# Shaping a minibinder against a putative ATP synthase B chain

Our starting design is a 93-residue minibinder that lays its second and third helices against the helices of its target, the putative ATP synthase B chain from Sulfurihydrogenibium.

Here is the target: MGRISSQILKELLDKIDRLVLEAQISEESYYLEDLGKLVNEIEGYLQNGLLDESSAKIILEKVQLISNIIQEKSNKIIKILEDKQKEEKLIQQAQKLLSEIV

And here is the starting binder: SSKKMKKIEKRAKEAKKYADYLQKEYKKAKKKGDAKKLRKINKKTQELREEVEEILEEVEEEAEEDEDEEEEVPSFYIIAIQILLKLNAFFFL

The binder's third helix covers a largely hydrophobic surface that includes target Leu46, Leu60 and Val63. Its second helix follows a more polar stretch, from target Ser67 to Gln85. Every structure we discuss, and every effect of a substitution, is a computed prediction rather than a measurement.

Each mutant is made from the best design so far, which we call the parent. Substitutions are always in the binder.

## 1. G33N/A80Y

We begin with Gly33, a loop residue with a backbone hydrogen bond to target Gln85, and Ala80, which faces target Leu60 from the third helix. The mutant is predicted to weaken binding greatly, so we set it aside.

Both contacts survive and Asn33 reaches target Leu81, but binder Asn42 and Thr45 lose their hydrogen bonds to target Gln71. The bulky tyrosine may shift the binder, although this pair cannot establish that.

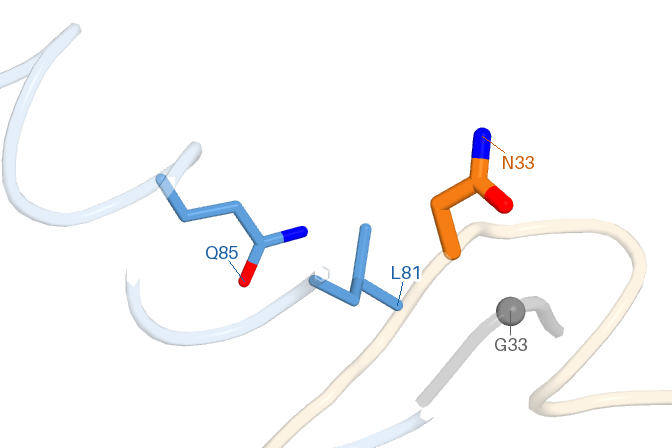
G33N beside target Leu81 and Gln85, with the old side chain gray, the new one orange and the target's residues blue. Dashes in these pictures mark polar contacts in a single prediction; some don't hold up in repeat predictions, and the text doesn't count them.

## 2. L56V/F92S

Leu56, on the second helix, touches target Leu60, while Phe92, at the end of the third, covers target Leu32, Leu35 and Gly36. Predicted binding is about the same, and the parent stays.

Val56 still reaches Leu60, whereas Ser92 only grazes the target. The terminal ring seems dispensable, though a new salt bridge from binder Glu60 to target Lys57 may compensate.

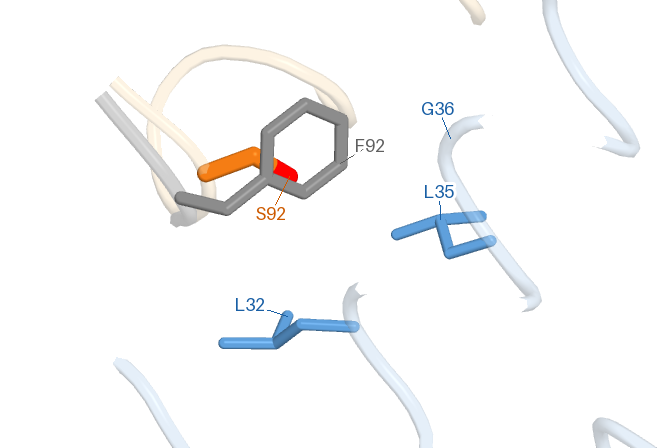
F92S with target Leu32, Leu35 and Gly36.

## 3. Q46L/P74V

Gln46 lies against target Gln71, and Pro74, early in the third helix, against target Glu53. Replacing them leaves predicted binding essentially unchanged, so neither substitution is kept.

Each new side chain meets the same partner as before. Those partners are polar and probably offer little reward for added hydrophobicity.

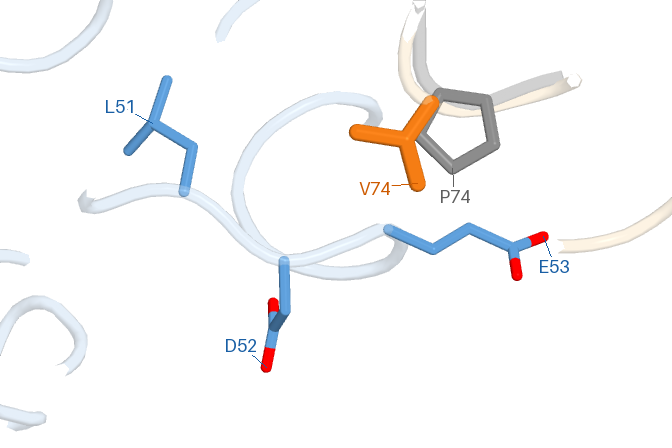
P74V near target Leu51, Asp52 and Glu53.

## 4. L38M/N88L

On the second helix, Leu38 touches target Ile78. On the third, Asn88 hydrogen-bonds to target Ser67. This mutant is predicted to strengthen binding, and it becomes the parent.

Met38 keeps the same neighbor. Leu88 gives up the hydrogen bond but nestles among target Val39, Ser67 and Ile70. That mostly nonpolar setting plausibly suits leucine better than an amide, though the methionine may contribute too.

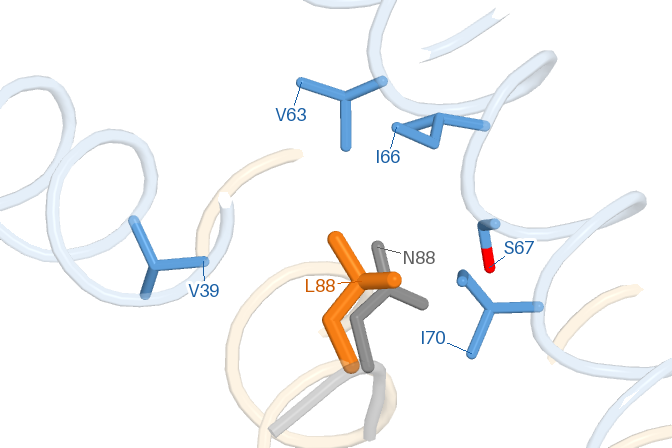
N88L among target Val39, Val63, Ile66, Ser67 and Ile70.

## 5. R49Q/I78V

In this parent, Arg49 hydrogen-bonds to target Ser67 and Asn68, and the binder's own Ile78 rests on target Leu46. We see no real change in predicted binding and keep the parent.

Gln49 bonds to target Gln71 instead, and Val78 still touches Leu46. One polar contact can apparently stand in for others here.

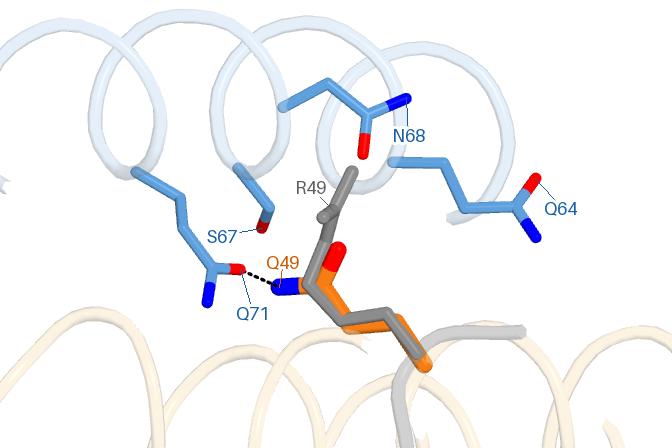
R49Q with target Gln64, Ser67, Asn68 and Gln71.

## 6. G33Y/I78W

Now aromatic rings replace Gly33, bonded through its backbone to target Gln85, and binder Ile78, next to target Leu46. Binding is predicted to weaken sharply, and the mutant is dropped.

Tyr33 holds the backbone bond, and Trp78 spreads onto target Leu51 and Ala56, but binder Ile81 loses target Ile59. The tryptophan may disturb neighboring packing, or the loop may accommodate tyrosine poorly.

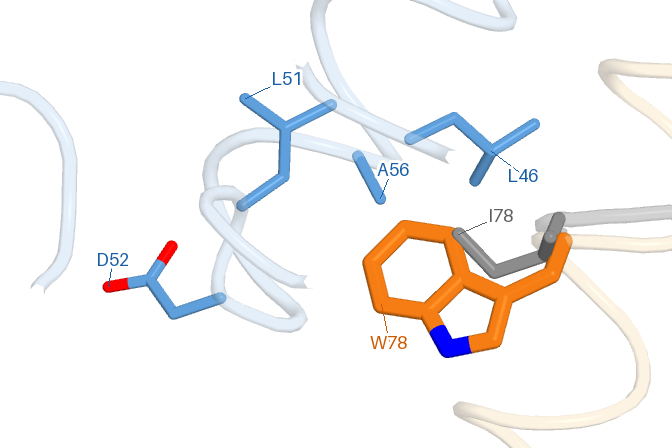
I78W beside target Leu46, Leu51, Asp52 and Ala56.

## 7. I81Y/F92H

Ile81 sits midway along the third helix, surrounded by target Leu46, Ala56, Ile59 and Leu60. Phe92 covers target Leu32, Leu35 and Gly36. The prediction is for much weaker binding, so the parent stands.

This mutant cannot be placed reliably on the target, leaving no new contacts to interpret. Since position 92 has already tolerated serine, suspicion falls on putting a large, hydroxyl-bearing ring into the hydrophobic site at 81.

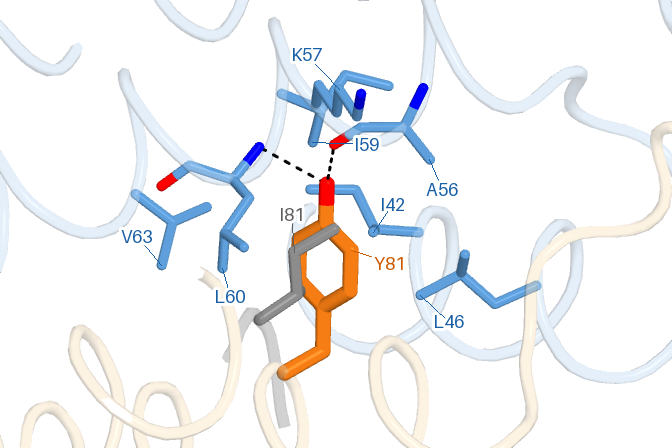
I81Y with target Leu46, Ala56, Ile59, Leu60 and their neighbors.

## 8. R39Y/I81A

Arg39, on the second helix, touches target Ile78 and forms a salt bridge with target Glu82. Ile81 occupies the hydrophobic site we just saw. Together, the substitutions are predicted to weaken binding severely, and we discard them.

Tyr39 stays against target Ile78 without the salt bridge, and Ala81 scarcely reaches target Leu46 and Leu60. Lost charge pairing and an underfilled site could both matter.

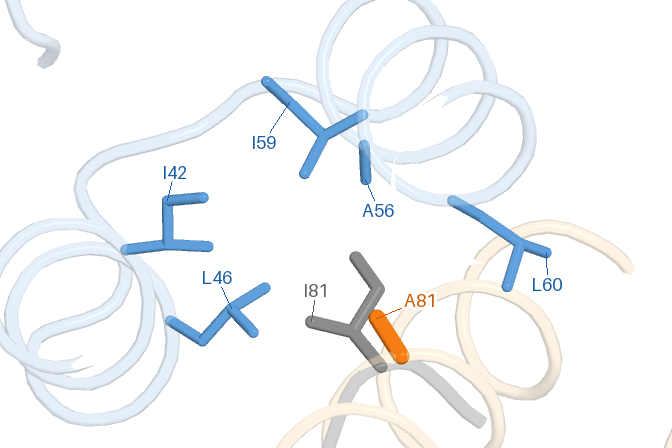
I81A among target Ile42, Leu46, Ala56, Ile59 and Leu60.

## 9. G33N/L84V

We return to Gly33, bonded to target Gln85, this time with Leu84, which lies against target Val63 and Gln64. Predicted binding holds roughly steady, and the parent is retained.

Asn33 preserves the backbone bond, while Val84 keeps both neighbors and adds target Leu60. A smaller hydrophobic residue seems adequate at 84. Tolerance of Asn33 also points toward A80Y as the problem in the first mutant.

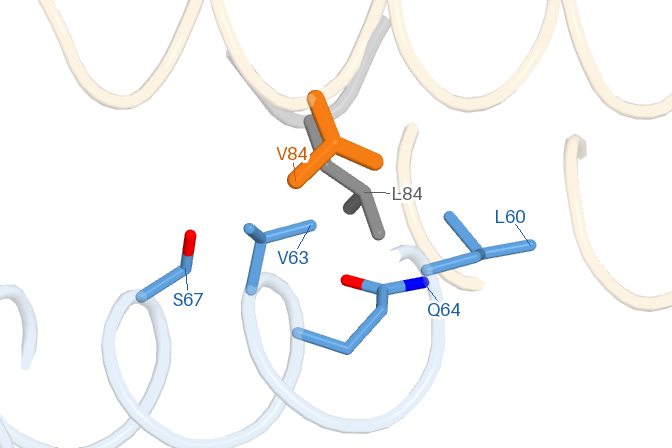
L84V with target Leu60, Val63, Gln64 and Ser67.

## 10. G33N/A89K

The same loop substitution beside target Gln85 now accompanies one at Ala89, a third-helix residue with no consistent target contact. Binding is predicted to strengthen, and both substitutions pass into the new parent.

Lys89 reaches across target Val39 and forms a salt bridge with target Glu43, while Asn33 simply maintains the backbone bond. Lysine is the likelier contributor, with a hydrocarbon stem for the valine and a charged tip for the glutamate, but it is not tested alone.

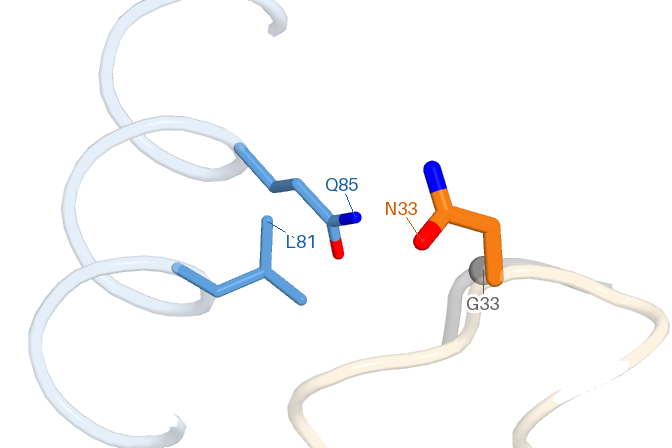
G33N next to target Leu81 and Gln85.

## 11. K36R/F91V

Lys36 only brushes target Glu82, whereas Phe91 spans target Tyr31, Leu32, Ile70, Lys73, Ser74 and Ile77. The pair makes little difference to predicted binding and is not carried forward.

Arg36 settles against Glu82, and Val91 retains only Leu32. Either the substitutions offset each other or the ring contributes less than it appears to. The contacts alone do not explain this result.

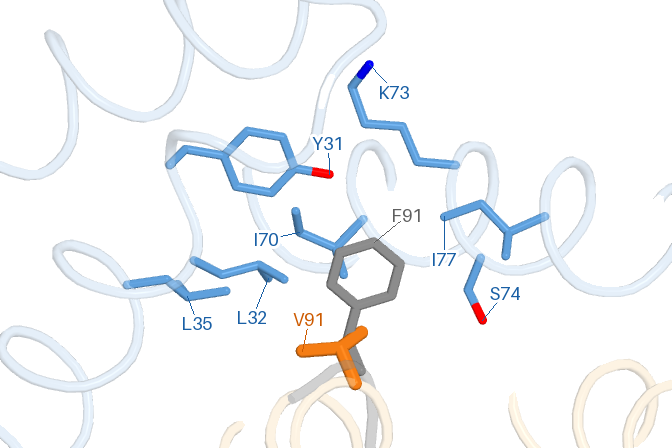
F91V with target Tyr31, Leu32, Ile70, Lys73, Ser74 and Ile77.

## 12. T45Y/L85I

Thr45 hydrogen-bonds to target Gln71, and Leu85, on the third helix, fits against target Val39, Ile42, Glu43 and Val63. This mutant is predicted to weaken binding, so we stay with the parent.

Tyr45 loses the hydrogen bond, and Ile85 keeps only Ile42. Isoleucine branches closer to the backbone and may fill this site less well, although the tyrosine could share the blame.

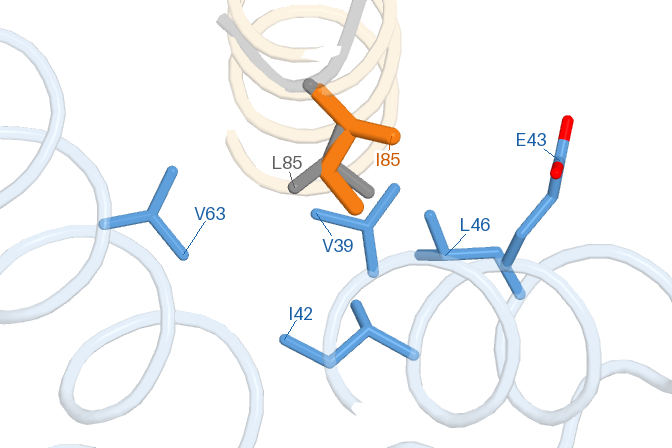
L85I among target Val39, Ile42, Glu43, Leu46 and Val63.

## 13. Y77I/L88N

Tyr77 lies across target Glu53, Ala56, Lys57 and Leu60, and Leu88 now touches target Ile66, Ser67 and Ile70. Predicted binding weakens by a wide margin, and we keep neither substitution.

Ile77 no longer reaches Glu53. Asn88 recovers its hydrogen bond to Ser67 but loses Ile66. The restored bond probably cannot repay the reduced packing along the third helix.

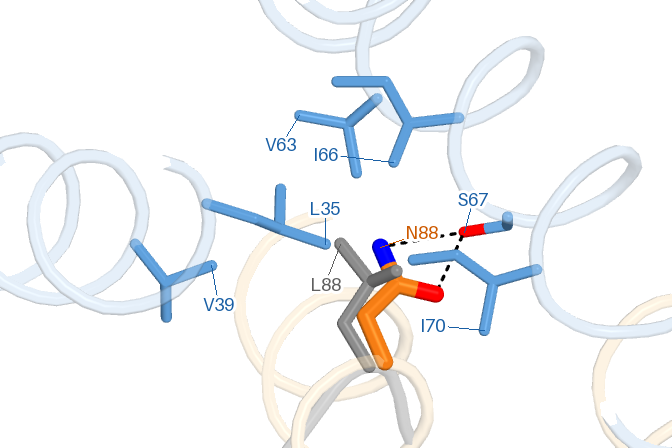
L88N with target Val39, Val63, Ile66, Ser67 and Ile70.

## 14. I81F/K89A

Here we change Ile81, between target Leu46, Ala56, Ile59 and Leu60, along with Lys89, which meets target Val39 and Glu43. A large weakening of binding is predicted, leaving the parent in place.

Phe81 leaves Ala56 and Ile59 and extends toward target Val39, Ile42, Glu43 and Val63, while Ala89 loses the salt bridge. The ring may touch more residues yet fit worse, though we cannot separate that from losing the lysine.

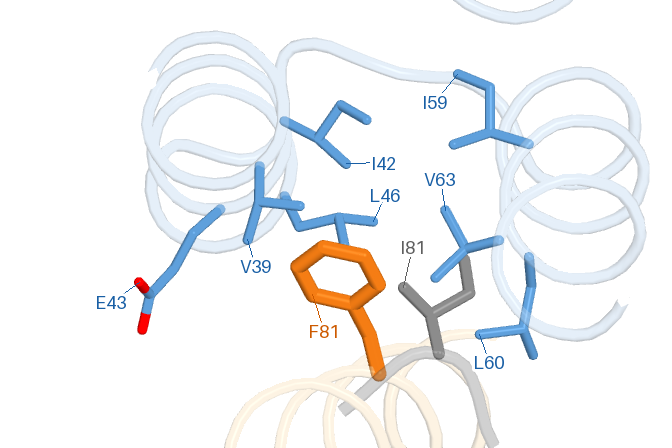
I81F among target Val39, Ile42, Glu43, Leu46, Ile59, Leu60 and Val63.

## 15. N33G/L88N

Both positions revert to their starting residues: Asn33, bonded to target Gln85, and Leu88, against target Ile66, Ser67 and Ile70. The reversal is predicted to weaken binding and is not adopted.

Gly33 keeps the backbone bond, but Asn88 contacts only Ser67. Although position 88 never changes alone, its three comparisons all suggest that nonpolar packing is worth more there than the hydrogen bond.

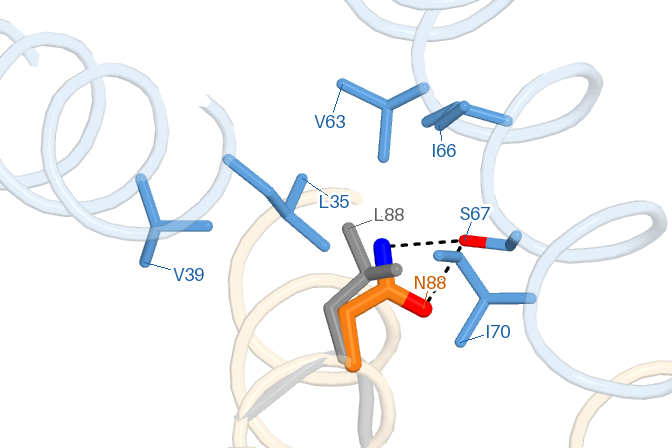
L88N beside target Leu35, Val39, Val63, Ile66, Ser67 and Ile70.

## 16. A35P/L85G

Ala35, near the start of the second helix, touches target Leu81 and Glu82 and makes a backbone hydrogen bond to target Gln85. Leu85 meets target Val39, Ile42, Glu43 and Val63. Weaker binding is predicted, and the parent remains.

Pro35 stays in contact but loses the bond, plausibly because proline has no backbone amide hydrogen. Gly85 leaves its site nearly empty and may also loosen the helix. Either change could account for the loss.

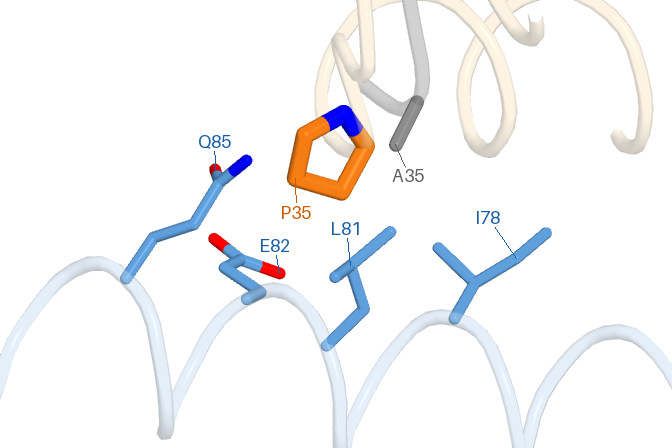
A35P with target Ile78, Leu81, Glu82 and Gln85.

## What this target wants

The best design overall is mutant 10, which carries G33N/L38M/N88L/A89K. It has a confidently modelled interface and is predicted to bind much more strongly than the start.

Its sequence is: SSKKMKKIEKRAKEAKKYADYLQKEYKKAKKKNDAKKMRKINKKTQELREEVEEILEEVEEEAEEDEDEEEEVPSFYIIAIQILLKLLKFFFL

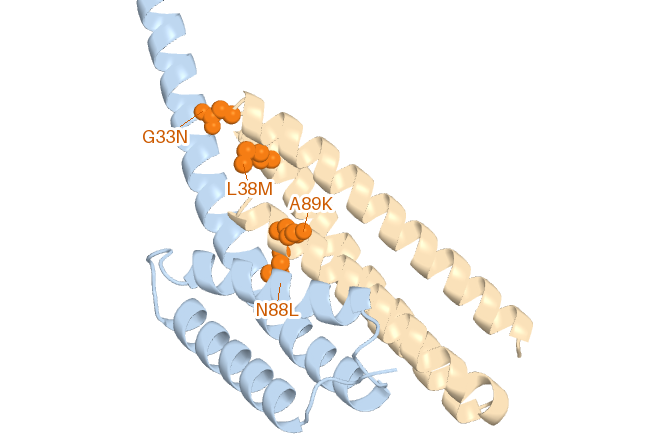
The whole final complex, with the target pale blue, the binder pale orange and the side chains that differ from the start as orange spheres.

Because substitutions come in pairs, our lessons about single positions are inferences. The predictions favor a closely fitted aliphatic core on the binder's third helix: Ile81 between target Leu46 and Leu60, Leu85 against target Val39 and Ile42, and Leu88 against target Ile66 and Ile70. Around that core, they favor Tyr77 across target Glu53 and Lys57, and Lys89 paired with target Glu43.

On the second helix, they favor keeping the polar links from Ala35, Arg39 and Thr45 to target Gln85, Glu82 and Gln71, respectively. Binder positions 36, 46, 49, 56, 74, 84, 91 and 92 appear to tolerate the replacements tried.

The predictions argue against bulky rings at binder positions 78, 80 and 81, against shrinking 81 or 85, against isoleucine at 85, and against returning 88 to asparagine. What they favor is a core of medium-sized hydrophobic side chains of matching shape, with complementary charges at its edge.